Student: The target is a gamma-glutamylcyclotransferase AIG2-like domain-containing protein from Pseudoalteromonas: MTVYFNLAYGSNMSSNRLLARLPKAKRIGVAMVEGYKLAYHKKGFDDSGKCDAYYTGDKNDILLGVLYQITAEEKAILDQIEGPRYSICNLTVKHESGEHFDAYCYVANTLDHSLLPYDWYLQHVIAGAKEAQLPEHYVTKICQQVTQVDPDSERSQREFLIHKK

The starting binder is this nanobody: QVQLVESGGGMVQPGGSLRLSCAASGFTFSDYSMSWVRRAPGKGPEWVSDIGRNGVFVYYADSVKGRFTISRDNAKNTLYLQMNSLKPEDTALYYCVKVEYTDNTRIESWGQGTQVTVSS

Structure prediction before any mutation:
């Protein structure tokens, strides 16, 4: 049976979002990869910036995320959800235990550096980072990302409600 | 109930070394990431370094990379900061800090700090 290790570094870091889409996914824990940094320059179909695993090649740059084990069927679902403006990037990640995993993540193939993420979208990333107990400096950098207001107020309200209890 | 007690500060000449320790109690130390934060005279707090719960992930501010090494000993509930090649600008009160998120609420616990003075 084929399984995949997905590094969720953006809005899917939150277990609420990921498990709603992939109910059989297994959380493996926090993982990191050197030479990448979190960016928000992937051009979304809603005219906003979405997360990207931006390759810099600088060993001082670190991307953090949550590693999930998923089935081939679940990966096919996630590929469809992520859509055609992401490509698969295979990479080795270091788990917080020190173990290395051969994983993959979604990297942007369609960029627009002029776009900002919507405020509700950044809230998904923030919530996931806090849930994962990522380091304070890393969470603070996410919180400082400049956002824009979604002109679709009903979508904005719906998306903010995901994090309410 | 959380207690964080820093030690190991002192006066040192430029180029010298110091090792700071932080004794932790009142919580399960190995479940949490830990930080060093410093406050120079007349300035606000400046983040120095983070370490993950297992000691595997370590992070440094650009101003200290290559000179400072953060570590932890979970069996002794102790956080460390090895500071080498010290500069006058490293003069500050150094704090051990625990930050956690519960239901997305940020909770901070700080020690009293230990003074590091780098001067001729």
């Amino acid at each position: 049976m084929t399984v995949y290790f997905n590094l969720a570094y953006g809005s899917n870091m939150s277990s609420n979002r990921l498990l709603a889409r992939l109910p059989k996914a297994k959380r493996i824990g926090v993982a990191m990869v050197e030479g990448y940094k979190l960016a928000y320059h992937k051009k979304g179909f809603d005219d906003s910036g979405k997360c990207d695993a931006y390759y810099t090649g600088d060993k001082n740059d670190i991307l953090l995320g949550v590693l999930y084990q998923i089935t081939a069927e679940e990966k096919a679902i996630l590929d469809q959800i992520e859509g055609p403006r992401y490509s698969i990037c295979n990479l080795t990640v270091k788990h917080e235990s020190g173990e290395h995993f051969d994983a993959y993540c979604y990297v942007a193939n369609t960029l627009d550096h002029s776009l900002l993420p919507y405020d509700w979208y950044l809230q998904h990333v923030i919530a996931g980072a806090k849930e994962a107990q990522l380091p304070e400096h890393y969470v603070t950098k996410i919180c400082q990302q400049v956002t824009q207001v979604d002109p679709d107020s009903e979508r904005s309200q719906r998306e903010f409600l995901i994090h309410k209890k | 109930q959380v207690q964080l007690v820093e030690s190991g500060g002192g006066m040192v000449q430029p180029g010298g070394s110091l090792r700071l320790s932080c004794a932790a109690s009142g919580f399960t130390f190995s479940d949490y990431s830990m930080s060093w934060v410093r406050r120079a005279p007349g300035k606000g707090p400046e983040w120095v370094s983070d370490i993950g719960r297992n000691g595997v992930f370590v992070y440094y501010a650009d101003s200290v990379k290559g000179r400072f090494t953060i570590s932890r000993d979970n069996a002794k509930n102790t956080l460390y900061l090895q500071m080498n090649s010290l500069k006058p600008e490293d003069t500050a009160l150094y704090y051990c800090v625990k930050v956690e998120y519960t239901d997305n609420t940020r909770i901070e616990s700080w020690g009293q700090g230990t003074q590091v003075t780098v001067s001729s």

How does it sit?

Tutor: Structures and binding effects here are computational predictions, not measurements. Numbering runs sequentially along each chain. In the binder's CDR2 loop, F57 lies against the target's strands, while R53, N54 and V56 gather around target E96. In CDR3, V99, Y101, N104 and R106 meet a helical patch bearing target K130, E136 and V139. Binder W47, D50 and Y59 cover target P135 and H137.

Student: Consider E100L with Y101L, in CDR3. Does the pair raise, lower or preserve binding?

Tutor: It lowers predicted binding sharply, so the starting design remains the incumbent, our best so far. E100 only grazes target Q133, but Y101 packs against target K130 and V139 and hydrogen-bonds to Q133 and E136. The variant has no reliable pose. Losing the tyrosine is a plausible cause, though the two mutations cannot be separated.

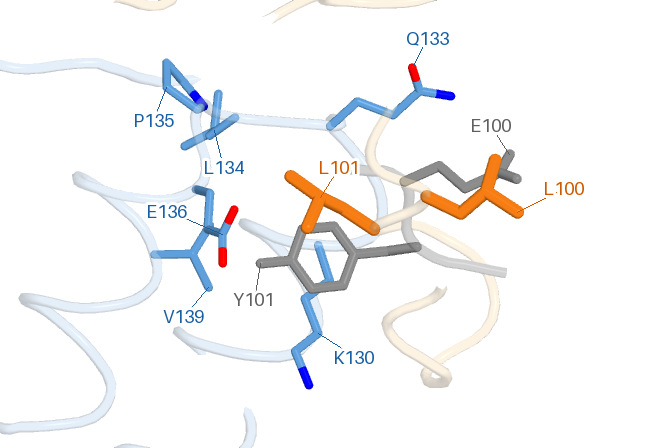
E100L and Y101L near target K130, Q133, E136 and V139, with old side chains gray, new ones orange and target residues blue. These views use one predicted model apiece and draw its polar contacts as dashes; the text counts only contacts that most of the models share.

Student: Relative to the incumbent, is the R53S variant a tighter or a looser binder?

Tutor: Much looser, as modelled. In CDR2, R53 forms a salt bridge with target E96. Serine is short and uncharged, so it presumably forfeits that pairing, although its placement is uncertain.

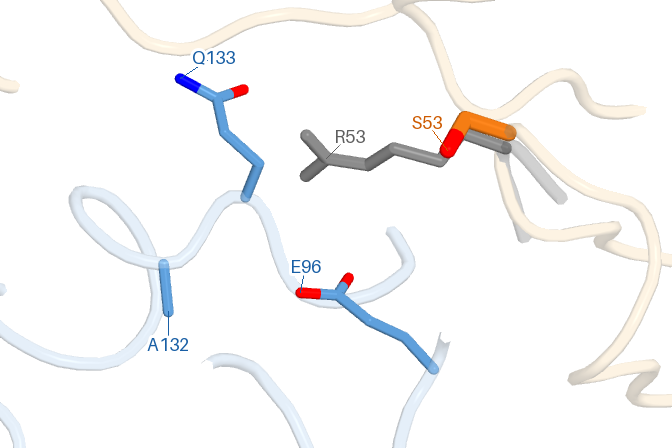
R53S beside target E96, A132 and Q133.

Student: Is V56T likely to harm binding?

Tutor: Yes, it is predicted to. V56, in CDR2, rests against target K94, E96 and G98. Threonine keeps the branched shape but swaps a methyl for a hydroxyl. No dependable pose emerges, so a preference for nonpolar contact here is an inference.

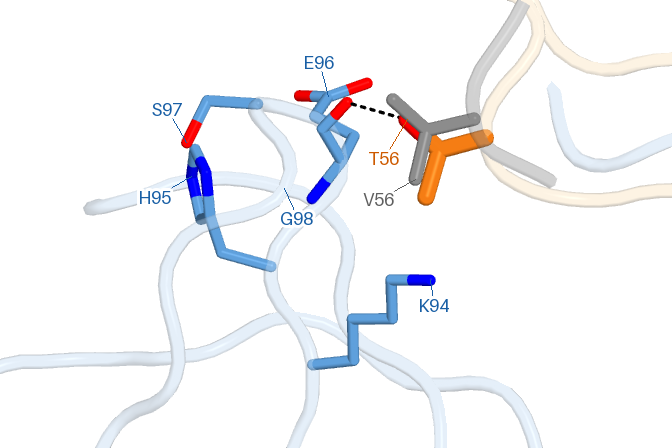
V56T with target K94, E96 and G98.

Student: Would V56D bind more weakly than the incumbent, or more strongly?

Tutor: Far more weakly, by prediction. Its contacts are unresolved, but aspartate would replace valine's nonpolar surface with a negative charge near target E96. Repulsion could explain why it fares worse than threonine.

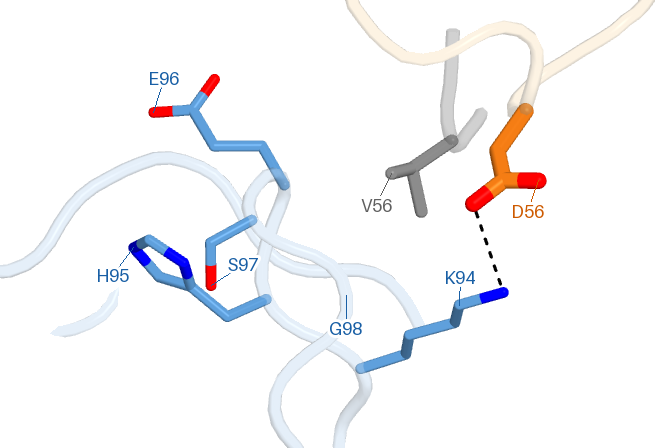
V56D alongside the target stretch from K94 to G98.

Student: Does D103W push affinity up or down?

Tutor: Predicted affinity goes down. D103, in CDR3, has no persistent target contact, and the variant cannot be placed confidently, so contacts do not explain this. The loop may accommodate a bulky ring poorly.

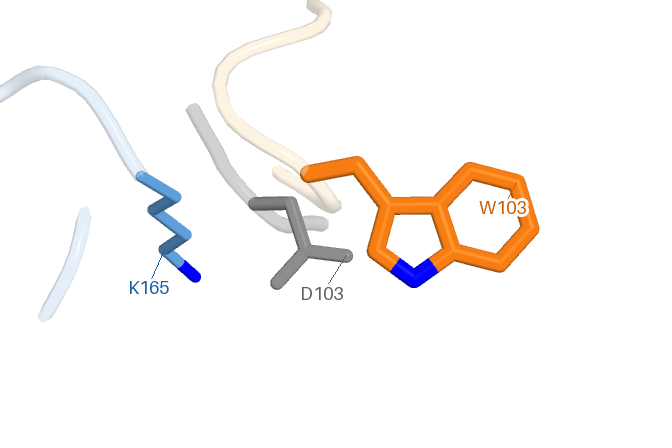
D103W with target K165.

Student: Take Y101D with R106K. Is binding raised, lowered or preserved?

Tutor: Greatly lowered in the prediction, with no trustworthy pose. Aspartate removes the ring lying against target K130 and V139 and brings negative charge near target E136. Lysine could in principle keep R106's salt bridge to E136. That casts suspicion on Y101D without isolating it.

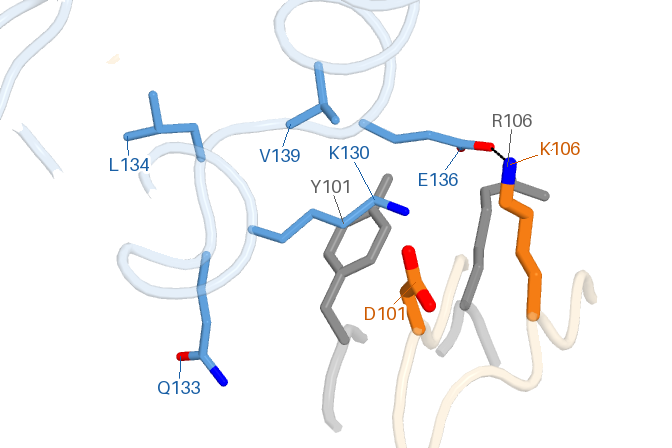
Y101D and R106K near target K130, Q133, E136 and V139.

Student: Is the F57T variant tighter or looser than the incumbent?

Tutor: It is expected to be far looser. F57 spreads across target V30, A31, M32, K94, H95 and E96. The variant has no convincing placement, and threonine is probably too small to cover that surface.

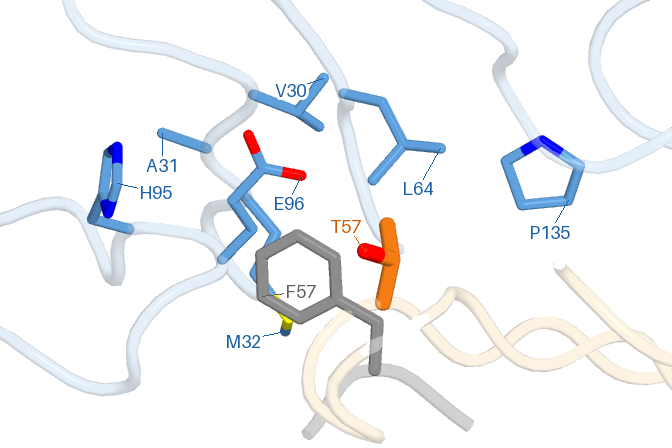
F57T against target V30, A31, M32, H95 and E96.

Student: Is R53W together with N104W likely to be harmful?

Tutor: Yes, severely, according to the prediction. R53 gives up the charge that pairs with target E96, while N104, which leans on target K130, becomes much bulkier. Where the rings settle is unclear, and either could be responsible.

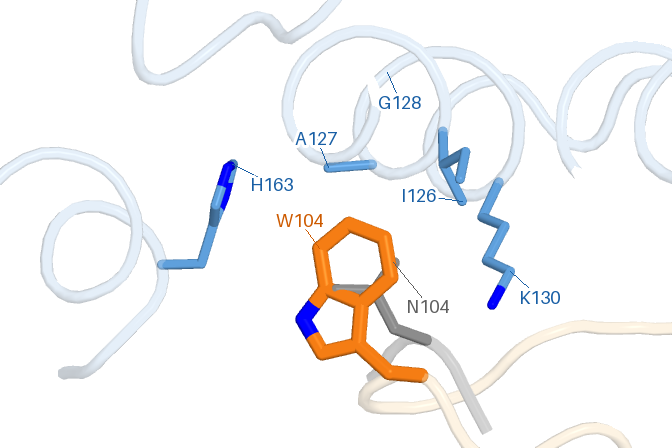
N104W near target I126, A127 and K130.

Student: Would Y32H with N104L bind more weakly or more strongly?

Tutor: More strongly, as computed, and this becomes the incumbent. Binder position 32, in CDR1, makes no lasting contact either way. L104 still touches target K130, adds a backbone hydrogen bond to it, and reaches target A127. Elsewhere, target E136 gains packing from binder R106 but loses its hydrogen bond with binder Y101. Leucine's nonpolar fit against the helix seems the likelier cause, though Y32H may contribute.

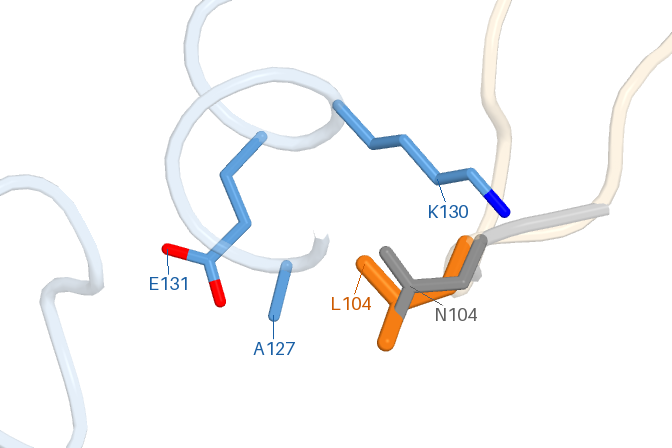
N104L beside target A127, K130 and E131.

Student: Which way does D103G move affinity?

Tutor: Up, in the model, so the incumbent now carries it too. D103 only brushes target K165, G103 only brushes target K130, and binder L104 loses its packing on K130, so contacts offer little explanation. Since tryptophan also removes the charge yet fares worse, glycine's small size or flexibility may be what helps.

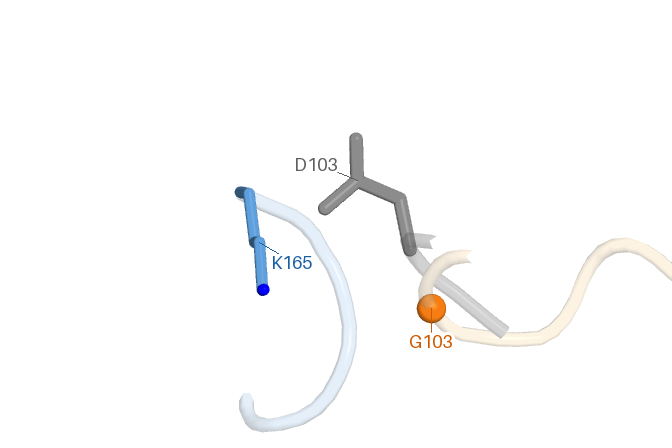
D103G with target K165.

Student: Consider Y59R, in CDR2. Does it raise, lower or preserve binding?

Tutor: It lowers predicted binding. In the incumbent, Y59 covers target I62, L64, P135 and H137, whereas arginine keeps only I62. Binder F57 picks up L64, but binder D50 loses its hydrogen bond to H137. This largely nonpolar patch appears to suit a ring better than a flexible, charged chain.

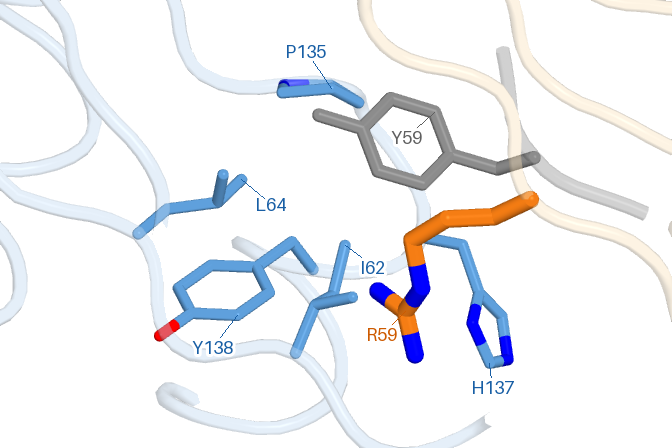
Y59R among target I62, L64, P135 and H137.

Student: Does L104E make a tighter or a looser binder?

Tutor: Looser, by prediction. Glutamate gains a hydrogen bond to target Q123 and a salt bridge with target K130, but gives up leucine's packing on A127 and backbone bond to K130. The new polar contacts may not repay those losses and the cost of stripping water from a charge.

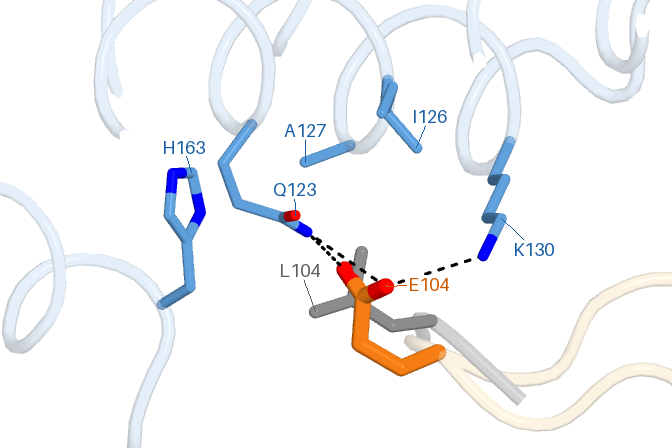
L104E near target Q123, A127 and K130.

Student: Is R106K on its own likely to be harmful?

Tutor: No, it is predicted to help, and it joins the incumbent. Lysine keeps the salt bridge with target E136. Binder Y59 gains contact with target M32, although binder E108 now sits near the like-charged E136. The shorter side chain may let the interface settle better. This also points toward Y101D as the problem in the earlier pair, albeit in a different background.

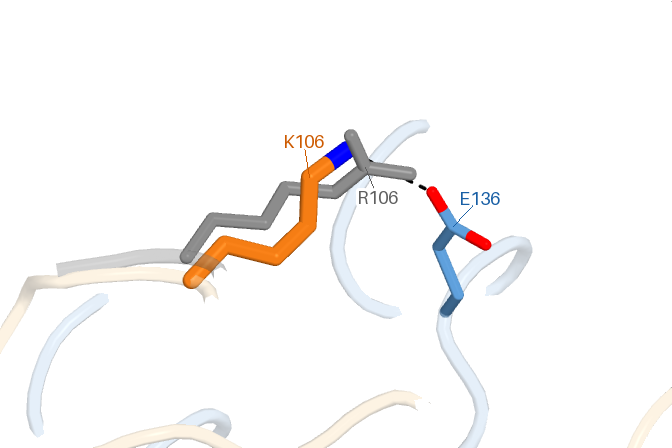
R106K with target E136.

Student: Would the S33T variant bind more weakly or more strongly?

Tutor: Probably neither; predicted binding is roughly equal, and the incumbent stays. In CDR1, S33 skims target Q133, while threonine rests against target P135. That added contact apparently counts for little.

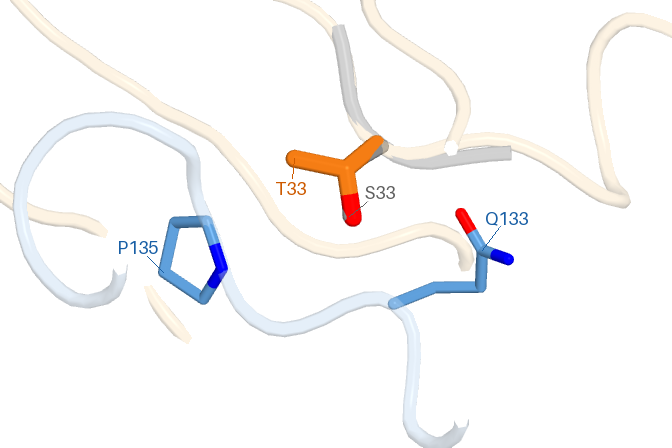
S33T beside target Q133 and P135.

Student: Do F57W and Y101N together push affinity up or down?

Tutor: Far down, as computed, and without a reliable pose. Tryptophan may be too large for F57's place on the target strands, while asparagine cannot match Y101's reach across target K130, Q133 and V139. The blame cannot be assigned to either alone.

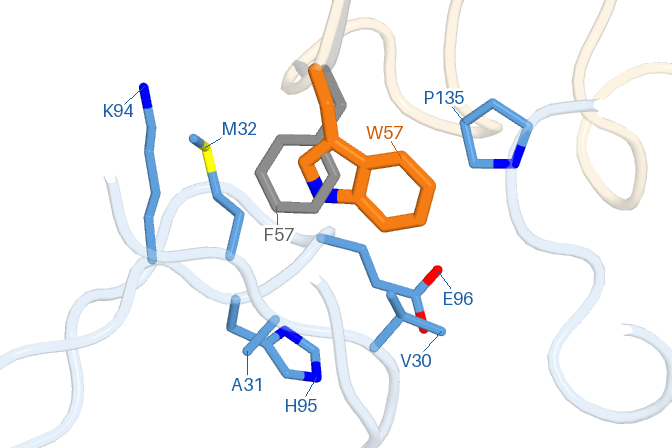
F57W against target V30, M32, K94 and H95.

Student: What about R53P with V56R: is binding raised, lowered or preserved?

Tutor: The prediction is a large drop. Proline loses the salt bridge to target E96 and makes no steady contact. R56 touches target S97 and G98, where valine touches E96 and G98, and binder Y59 loses target M32. A nearby arginine apparently cannot stand in for R53, though proline may also distort the loop, and losing valine may matter too.

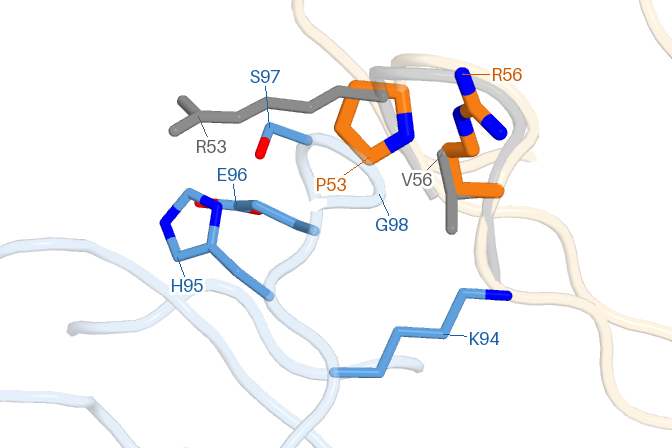
R53P and V56R near target E96, S97 and G98.

Student: Which design comes out best overall?

Tutor: The one carrying Y32H, D103G, N104L and R106K, which has a confidently modelled interface and is predicted to bind far better than the start: QVQLVESGGGMVQPGGSLRLSCAASGFTFSDHSMSWVRRAPGKGPEWVSDIGRNGVFVYYADSVKGRFTISRDNAKNTLYLQMNSLKPEDTALYYCVKVEYTGLTKIESWGQGTQVTVSS

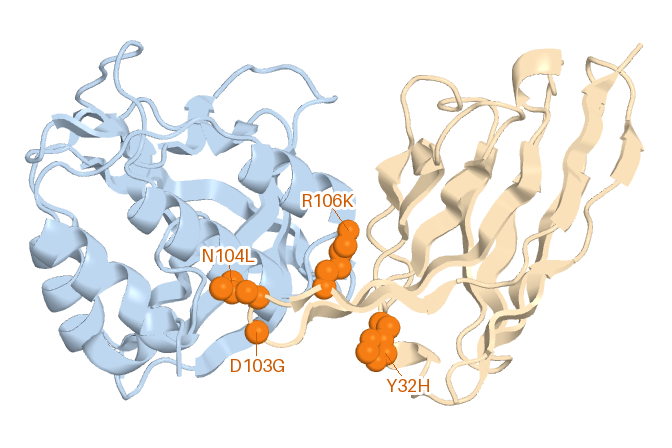
The whole final complex, with the target pale blue, the binder pale orange and side chains that differ from the start as orange spheres.

Student: So what does this target want from a binder?

Tutor: The predictions favor aromatic contacts: F57 on the target strands around M32, Y59 on target I62, L64 and P135, and Y101 against target K130 and V139, although Y101 is only ever changed in pairs. They favor positive partners for the target's glutamates, R53 for E96 and lysine at 106 for E136. They also favor nonpolar V56 beside target E96 and G98, leucine at 104 against target A127, and glycine at 103.

They argue against shrinking binder residues 53 or 57, adding polarity at 56 or bulk at 103, and trading the packing at 59 or 104 for a charge, even one that offers a new salt bridge.